Side-chain requirements of a minibinder for a tRNA methyltransferase

The starting design is a 72-residue minibinder that rests its third helix against tRNA (cytidine(34)-2'-O)-methyltransferase from Pseudomonadota. All structures and binding outcomes described here are computed predictions, not measurements.

The target sequence, which may be one domain of the enzyme, is: MINVVLVEPEIPPNTGNVIRLCANTGVQLHLVEPLGFPLEDARMRRAGLDYHEYANMLVHPSWQAFLDRCQPDPQRSFAMTTKGKNSPFDVQFQAGDYLMFGSETRGLSEDVRNWFSRENWLRLPMRPESRSLNLSNSVAVMVYEAWRQLGLEGGS

The starting binder sequence is: MVTLTYKQMKDLIKKYKDPEDLVEYFLSQGLTQRSAVYVKVFQMLAKAEDMKAEYGGDDSEEGDDEEFTFNV

The predicted pose of the binder on its target:
Amino acid sequence: MINVVLVEPEIPPNTGNVIRLCANTGVQLHLVEPLGFPLEDARMRRAGLDYHEYANMLVHPSWQAFLDRCQPDPQRSFAMTTKGKNSPFDVQFQAGDYLMFGSETRGLSEDVRNWFSRENWLRLPMRPESRSLNLSNSVAVMVYEAWRQLGLEGGS
Amino acid sequence: MVTLTYKQMKDLIKKYKDPEDLVEYFLSQGLTQRSAVYVKVFQMLAKAEDMKAEYGGDDSEEGDDEEFTFNV
């Protein structure tokens, strides 16, 4: 399956939605600190907390720590950024790919974006006058497109 | 690295009902990096639910000696 990376997420409900999404789709979730909230924040969780949803995520203390631990292939890593010129719908995704998302207010920093090749800076198509999508919606679209290409393996 | 028996997990969960209290317990035992400890607490809670489904609840001694290691 693929990896989703949230770099410095800021809004607890968005991260909570992504945690559930990744648990429901078999995606490996990574969070890269600093977060804009403590992981204990109850706003991240809904009533009837399912511990299995939260048990498989990985938390990295910094961008460099993530790179050191996971050693992602820059050619198989994709930055979701408003500065991208390529559509994710034109990408052929593979198992083990990394889809990376920035914070809700700042996106990916320039240093982080520059780690990716420019062709891997991706932007979801939107109508010309639209505002940016909510983080959790953007992740859901990307996860399901990648999973669709991988044959919805493990789904029913 | 934390190694617990199923009995130890049951005792901790009974004593500390909220995940946050379990995090503070493990930090008090010398573990570091709060976020990593938080994830380990969820791993422990998820494992305890699986064991409860397999061996029964708090009053059962079945599986009590089974050990689980959680890398921190």
């Amino acid at each position: 399956m693929i990896n989703v990376v949230l770099v410095e997420p800021e809004i607890p409900p968005n991260t909570g939605n992504v945690i559930r999404l990744c648990a429901n789709t078999g995606v490996q979730l990574h969070l890269v600190e600093p977060l804009g909230f403590p992981l204990e924040d109850a706003r991240m969780r809904r009533a009837g907390l399912d511990y299995h949803e939260y048990a498989n995520m990985l938390v990295h203390p910094s961008w460099q720590a993530f790179l050191d631990r996971c050693q992602p292939d820059p050619q198989r890593s994709f930055a979701m950024t408003t500065k991208g010129k390529n559509s994710p719908f034109d990408v052929q995704f593979q198992a083990g790919d990394y889809l990376m998302f920035g914070s809700e207010t700042r996106g990916l920093s320039e240093d982080v974006r520059n780690w990716f090749s420019r062709e891997n800076w991706l932007r979801l198509p939107m109508r010309p006058e639209s505002r940016s999508l909510n983080l959790s919606n953007s992740v859901a679209v990307m996860v399901y497109e990648a999973w669709r290409q991988l044959g919805l393996e493990g789904g029913s | 690295m934390v190694t617990l028996t199923y009995k130890q997990m049951k005792d901790l969960i009974k004593k500390y009902k909220d995940p946050e209290d379990l995090v503070e317990y493990f930090l008090s035992q010398g573990l570091t990096q709060r976020s990593a400890v938080y994830v380990k607490v969820f791993q422990m809670l998820a494992k305890a639910e699986d064991m409860k489904a397999e061996y029964g609840g708090d009053d059962s001694e079945e599986g009590d000696d089974e050990e689980f290691t959680f890398n921190v």

At one end of the third helix, binder R34 and S35 meet target E40 and E33, respectively. In the middle, binder Y38, V39 and F42 cover a largely hydrophobic surface formed by target L39, L49, Y51, Y54 and M57, while binder Q43 hydrogen bonds to the target backbone. Further along, binder L45, A46, E49 and D50 gather around target Y51 and H52. The binder's second helix contributes E20. Each round makes replacements in the parent sequence, meaning the best binder so far, and is judged against it. Replacements carry forward only when they improve on it.

Round 1 combines E20Y, R34Y and F42M. In the parent, E20 and R34 form salt bridges with target R45 and E40, respectively, and F42 lies against target L49, Y51 and Y54. The combination seems to diminish predicted affinity. The variant cannot be placed reliably on the target, so the loss of charge pairing is only a plausible cause.

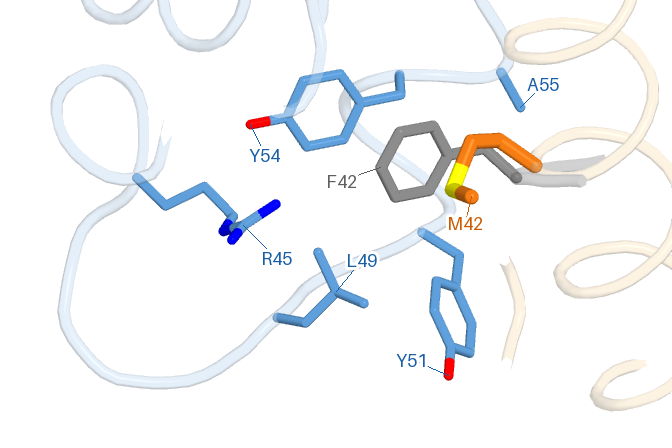
F42M is shown near target L49, Y51 and Y54, with the old side chain gray, the new one orange and target residues blue. Each close-up shows one of several predicted models, with close polar atoms joined by dashes; the discussion ignores those that don't recur across predictions.

Round 2 introduces S35L, F42L and E49M. S35 hydrogen bonds to target E33, while F42 and E49 both touch target Y51. After these replacements, the binder is predicted to bind more loosely. Its new contacts are uncertain, although leucine cannot supply the serine's hydrogen bond.

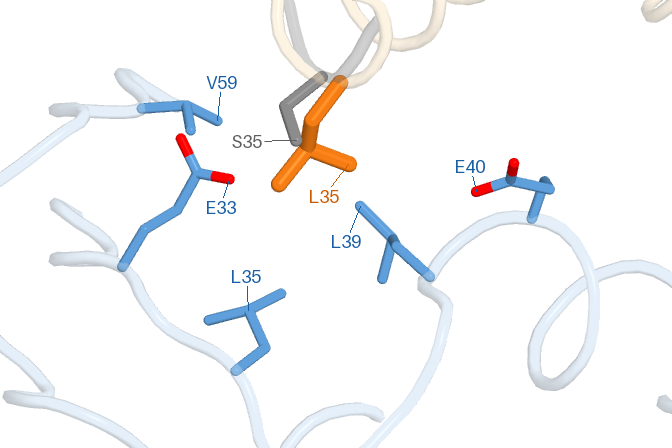
S35L is shown with target E33, L39 and V59.

Round 3 pairs E20Y, at the salt bridge to target R45, with A46S, where alanine sits against target Y51 and H52. Following the pair, the modelled complex is less stable. No dependable arrangement emerges; either the missing charge or a hydroxyl beside the target's rings could be responsible.

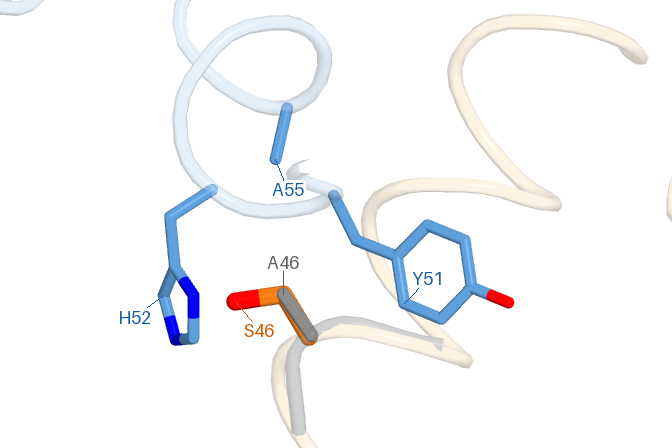
A46S is shown beside target Y51, H52 and A55.

Round 4 tests S35Y and F42W, at positions facing target E33 and V59 and target L49, Y51 and Y54, respectively. The binder is expected to hold the target more loosely than the parent sequence does. Its placement is unresolved, but both side chains grow and may crowd the interface.

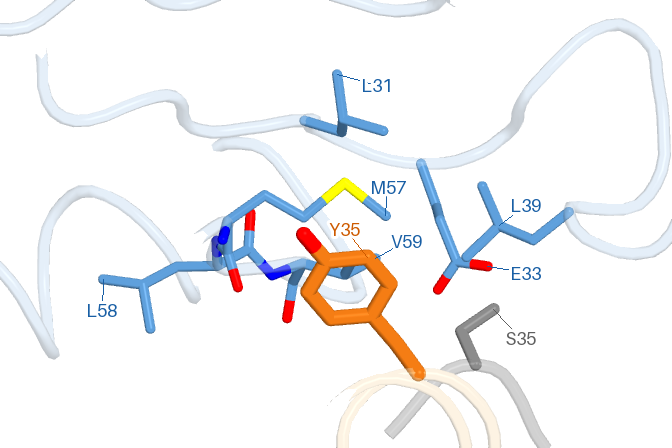
S35Y is shown near target E33, L39 and V59, with the variant laid onto the earlier design's pose.

Round 5 combines Q33N and F42M. Q33, in a loop, has no lasting target contact, whereas F42 meets target L49, Y51 and Y54. The pair seems to enhance predicted affinity greatly, and both replacements enter the parent sequence. Binder N33 hydrogen bonds to target E33, and M42 keeps the phenylalanine's partners. Binder P19, S35 and Y38 gain contacts with target L49, L39 and Y54, respectively, and binder E49 no longer lies near the like charge of target D50. Flexible methionine may let the helix settle, but F42M also featured in round 1 and cannot take the credit alone.

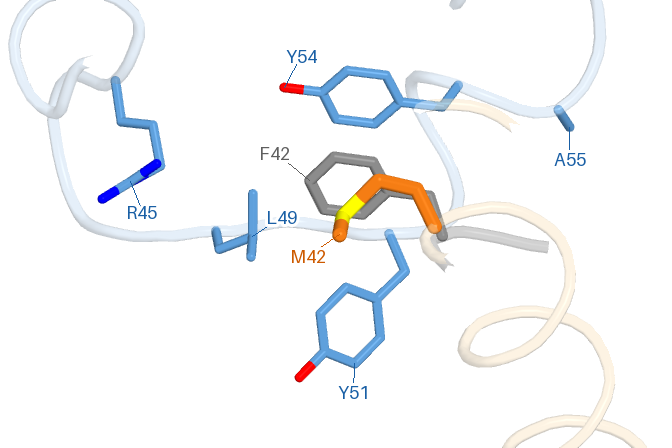
F42M is shown among target L49, Y51 and Y54.

Round 6 makes N33H, R34A and M42Y. N33 bonds to target E33, R34 pairs with target E40, and M42 lies against target L49, Y51 and Y54. Afterwards, the binder is predicted to bind far more loosely. It has no trustworthy placement, and disrupted polar contacts cannot be separated from added bulk at position 42.

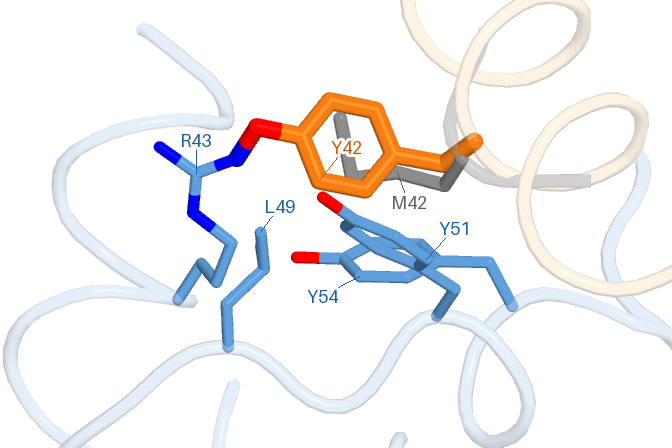
M42Y is shown with target L49, Y51 and Y54.

Round 7 introduces E20K and E49Y. In the current parent, E20 rests against target E40, and E49 against target Y51 and H52. The resulting complex is computed to be less stable. K20 finds no steady partner, and Y49 touches only target H52. Binder P19 loses target L49 and binder A46 loses its backbone hydrogen bond to target H52, suggesting that the disturbance spreads beyond the replaced residues.

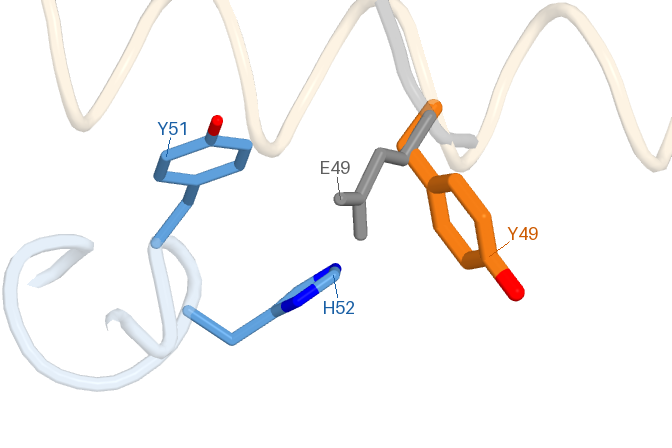
E49Y is shown beside target Y51 and H52.

Round 8 tests V39T and Q43D. V39 contacts target M57 and V59, and Q43 hydrogen bonds to the backbone of target Y54, A55 and M57. The binder's predicted hold is far looser than the parent's. Its position is uncertain, but threonine brings polarity to a hydrophobic patch, and aspartate cannot donate hydrogen bonds to backbone carbonyls as glutamine can.

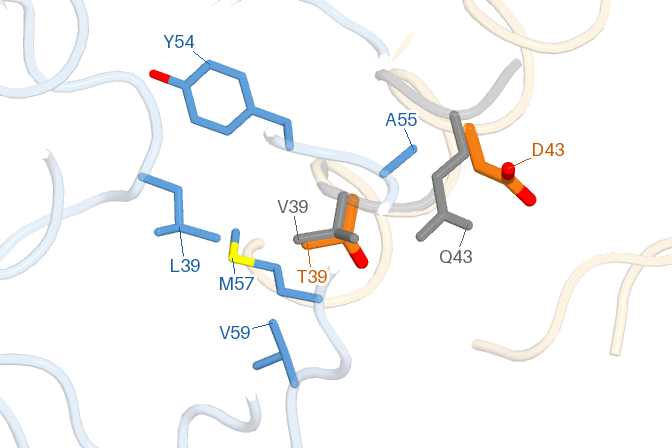
V39T and Q43D are shown with target Y54, A55, M57 and V59.

Round 9 pairs Y38F with M42A. Y38 lies against target L39, E40 and Y54, and M42 against target L49, Y51 and Y54. The pair seems to diminish predicted affinity sharply. F38 retains the tyrosine's partners, but neither A42 nor binder P19 reaches target L49, and binder E49 loses target Y51. Space left unfilled by alanine is the likelier explanation.

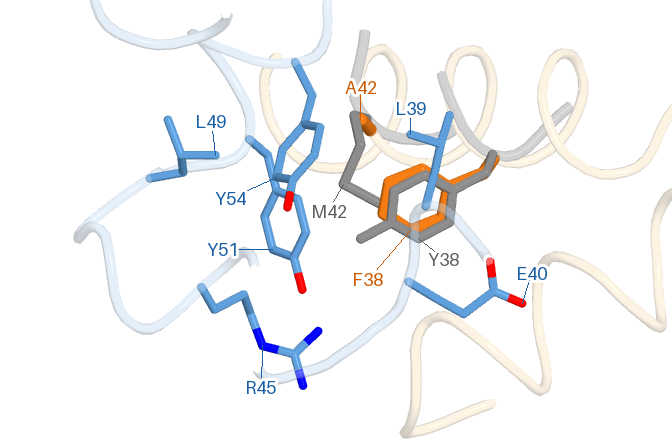
Y38F and M42A are shown with target L39, L49, Y51 and Y54.

Round 10 combines E20K, next to target E40, with V39F, where valine meets target M57 and V59. After these replacements, the binder is expected to bind much more loosely. The contacts cannot be assigned. Because E20K accompanied a smaller loss in round 7, the phenyl ring may be too large for the valine's site.

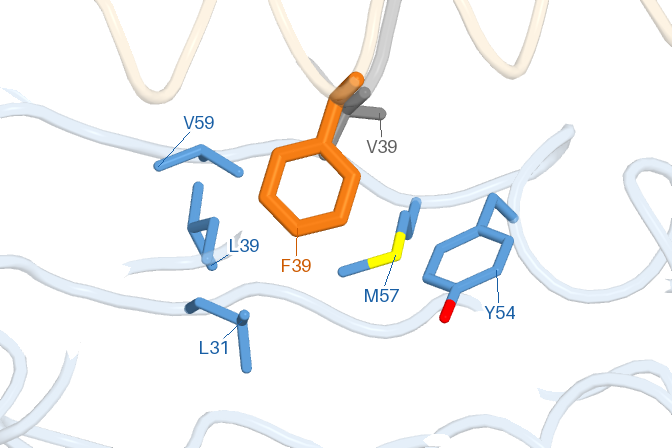
V39F is shown among target L39, M57 and V59.

Round 11 makes N33S and Y38F, changing the hydrogen bond donor to target E33 and the ring against target L39, E40 and Y54. The modelled complex is about equally stable, and the parent is retained. Both new residues keep these contacts. Binder S35 loses its bond to target E33 and binder E20 leaves target E40, while binder A36 gains target V59. The tyrosine hydroxyl appears dispensable, which further implicates M42A in round 9.

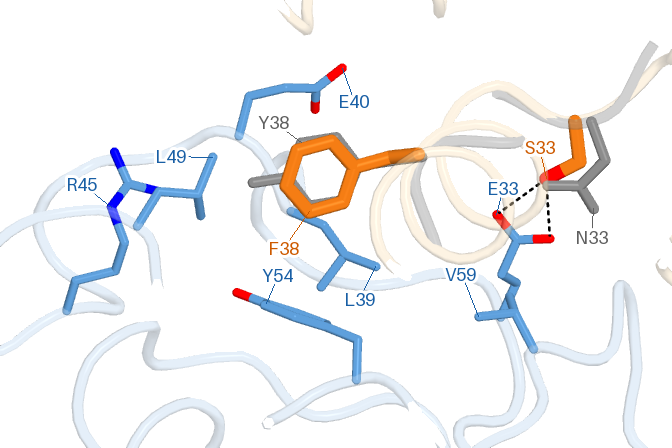
Y38F and N33S are shown with target E33, L39, E40 and Y54.

Round 12 introduces R34L and A46I. R34 pairs with target E40, while A46 touches target Y51 and bonds through its backbone to target H52. The binder is predicted to hold on far more loosely than the parent. With no reliable geometry, a lost salt bridge and crowding by branched isoleucine both remain possible causes.

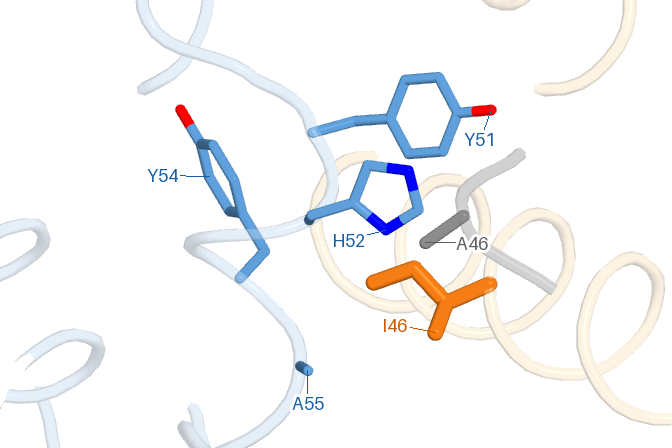
A46I is shown near target Y51, H52 and A55.

Round 13 tests Q43N and L45F, where glutamine bonds to the target backbone and leucine touches target Y51. The pair seems to reduce computed affinity greatly. F45 still meets target Y51, and N43 touches target A55 but makes none of the backbone hydrogen bonds. Shortened by one methylene, the amide probably cannot reach.

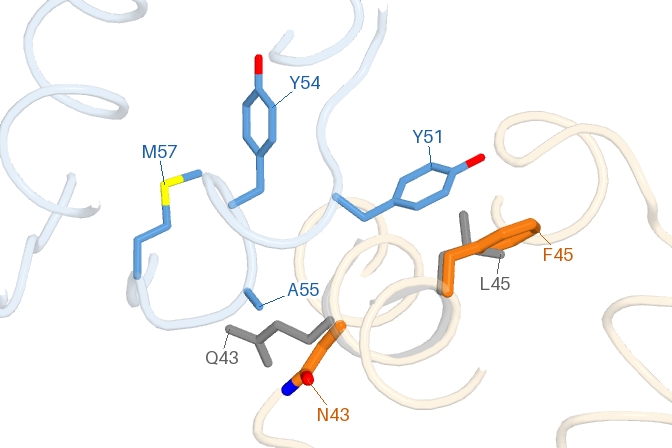
Q43N and L45F are shown with target Y51, Y54, A55 and M57.

Round 14 combines A46G and N71D. A46 sits against target Y51 and H52, whereas N71, in the binder's tail, has no regular partner. After the pair, the binder is predicted to bind more tightly, and both replacements are carried forward. G46 keeps only the backbone hydrogen bond to target H52, and D71 grazes target R69. Charge attraction there may help, but so faint a contact does not fully explain the gain.

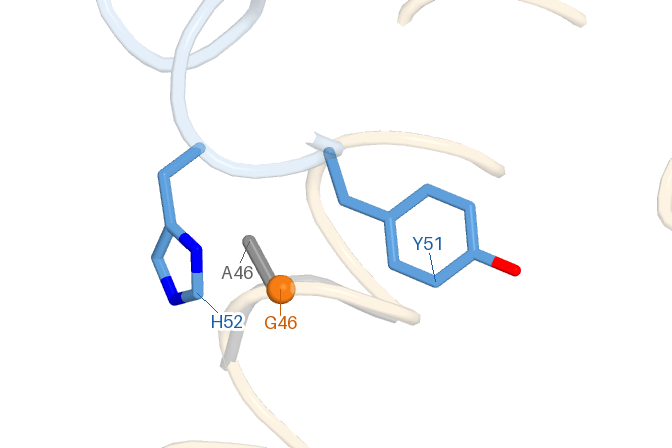
A46G is shown beside target Y51 and H52.

Round 15 makes D18S in a loop and A48E in the third helix, where neither original residue consistently touches the target. Following these replacements, the modelled complex is less stable. The new residues also lack steady partners, so the contacts leave this result unexplained.

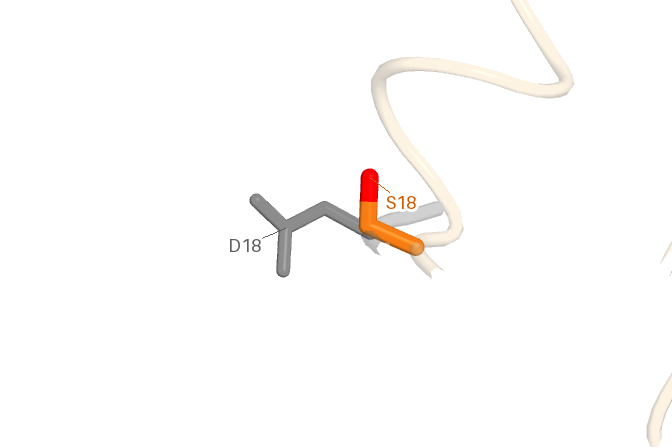
D18S is shown with no target residue close enough to draw.

Round 16 introduces K40F and E54K in the third helix and E62A in a loop, all at positions without persistent target contact. The binder is expected to hold the target more tightly than the parent does, and all three join the parent sequence. None engages the target, although binder D71 now rests against target L58. An indirect effect on the binder's conformation or charge is possible.

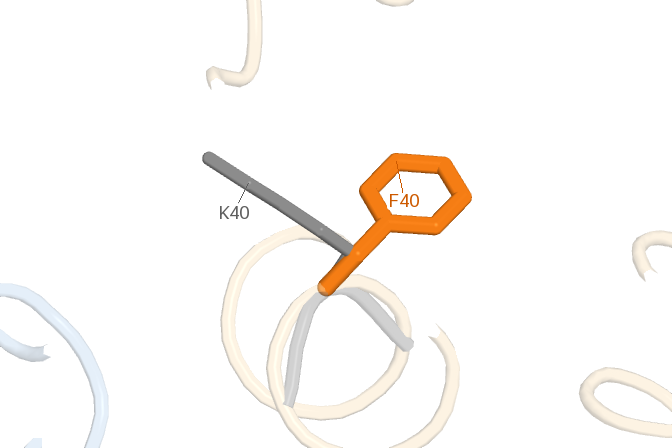
K40F is shown with no target residue within drawing range.

Round 17 pairs V39Y with D50L. V39 contacts target M57 and V59, and binder D50 hydrogen bonds to target H52. The pair seems to diminish predicted affinity severely. The binding geometry is undetermined, but tyrosine may crowd the site as proposed for phenylalanine, and a leucine side chain cannot hydrogen bond.

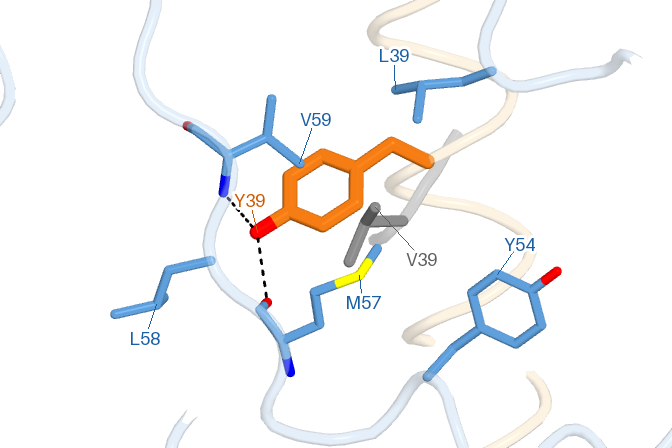
V39Y is shown among target Y54, M57 and V59.

Round 18 tests N33Q and D50K, whose original side chains bond to target E33 and H52, respectively. Afterwards, the binder is predicted to bind more loosely. Q33 keeps its bond and also reaches target P61 and the backbone of target V59. However, K50 has no lasting partner, and binder G46 and E49 both lose target H52. Release of this histidine probably outweighs the added contacts.

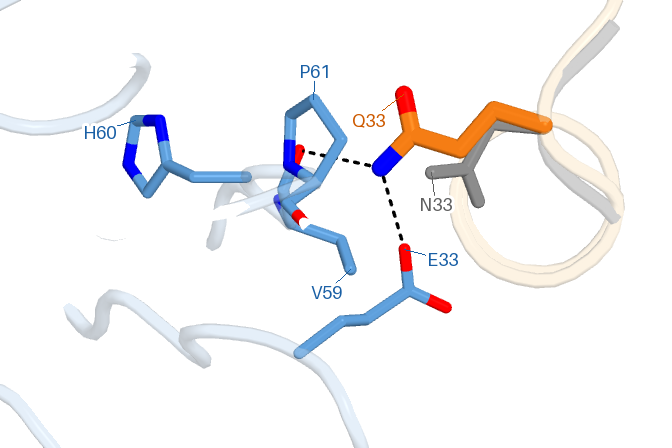
N33Q is shown with target E33, V59 and P61.

Round 19 combines Y38F, against target L39, E40 and Y54, with G46A, where the backbone bonds to target H52. The complex is computed to be about as stable as before, and the parent stands. F38 keeps its partners, and A46 preserves the bond while restoring contact with target Y51 and H52. Glycine thus appears unnecessary, hinting that N71D mattered in round 14, although no variant isolates it.

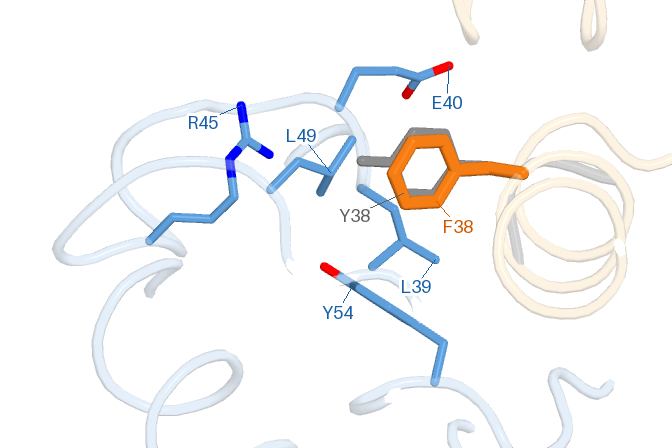
Y38F is shown beside target L39, E40 and Y54.

The best design is the one from round 16. It carries Q33N, K40F, F42M, A46G, E54K, E62A and N71D, and is predicted to bind far better than the start. In its confidently modelled interface, binder D71 touches target L58 and forms a salt bridge and a backbone hydrogen bond with target R69.

Its sequence is: MVTLTYKQMKDLIKKYKDPEDLVEYFLSQGLTNRSAVYVFVMQMLGKAEDMKAKYGGDDSEAGDDEEFTFDV

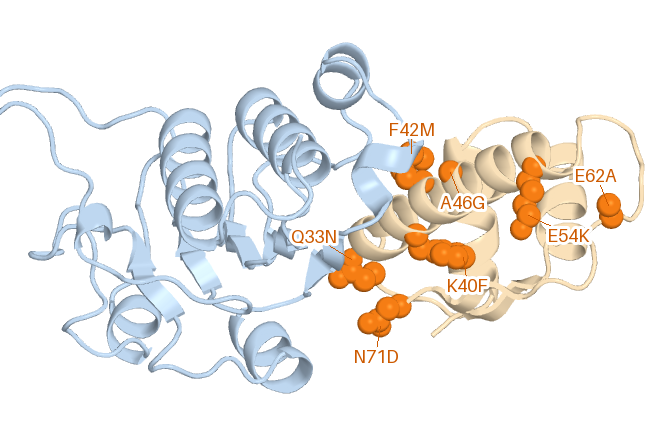
The whole final complex is shown with the target pale blue, the binder pale orange and side chains that differ from the start as orange spheres.

Against this target, the predictions favor a helix with a closely fitted hydrophobic center. Binder position 38 takes an aromatic ring, with or without a hydroxyl, and position 39 suits compact valine against target M57 and V59. Methionine at 42 covers target Y51 and Y54 in the best designs, glutamine at 43 has the length to bond to the target backbone, and glycine or alanine fits at 46. Polar contacts flank this center: hydrogen bond donors at 33 and 35 for target E33, arginine at 34 for target E40, aspartate at 50 for target H52, and probably an acidic residue at 71 for target R69.

The predictions disfavor variants with aromatic or polar residues at 39, alanine or the larger aromatics at 42, shorter side chains at 43, or anything larger than alanine at 46, as well as those that give up binder E20, R34 or D50. Because every round changes several residues together, these preferences are inferences from combinations.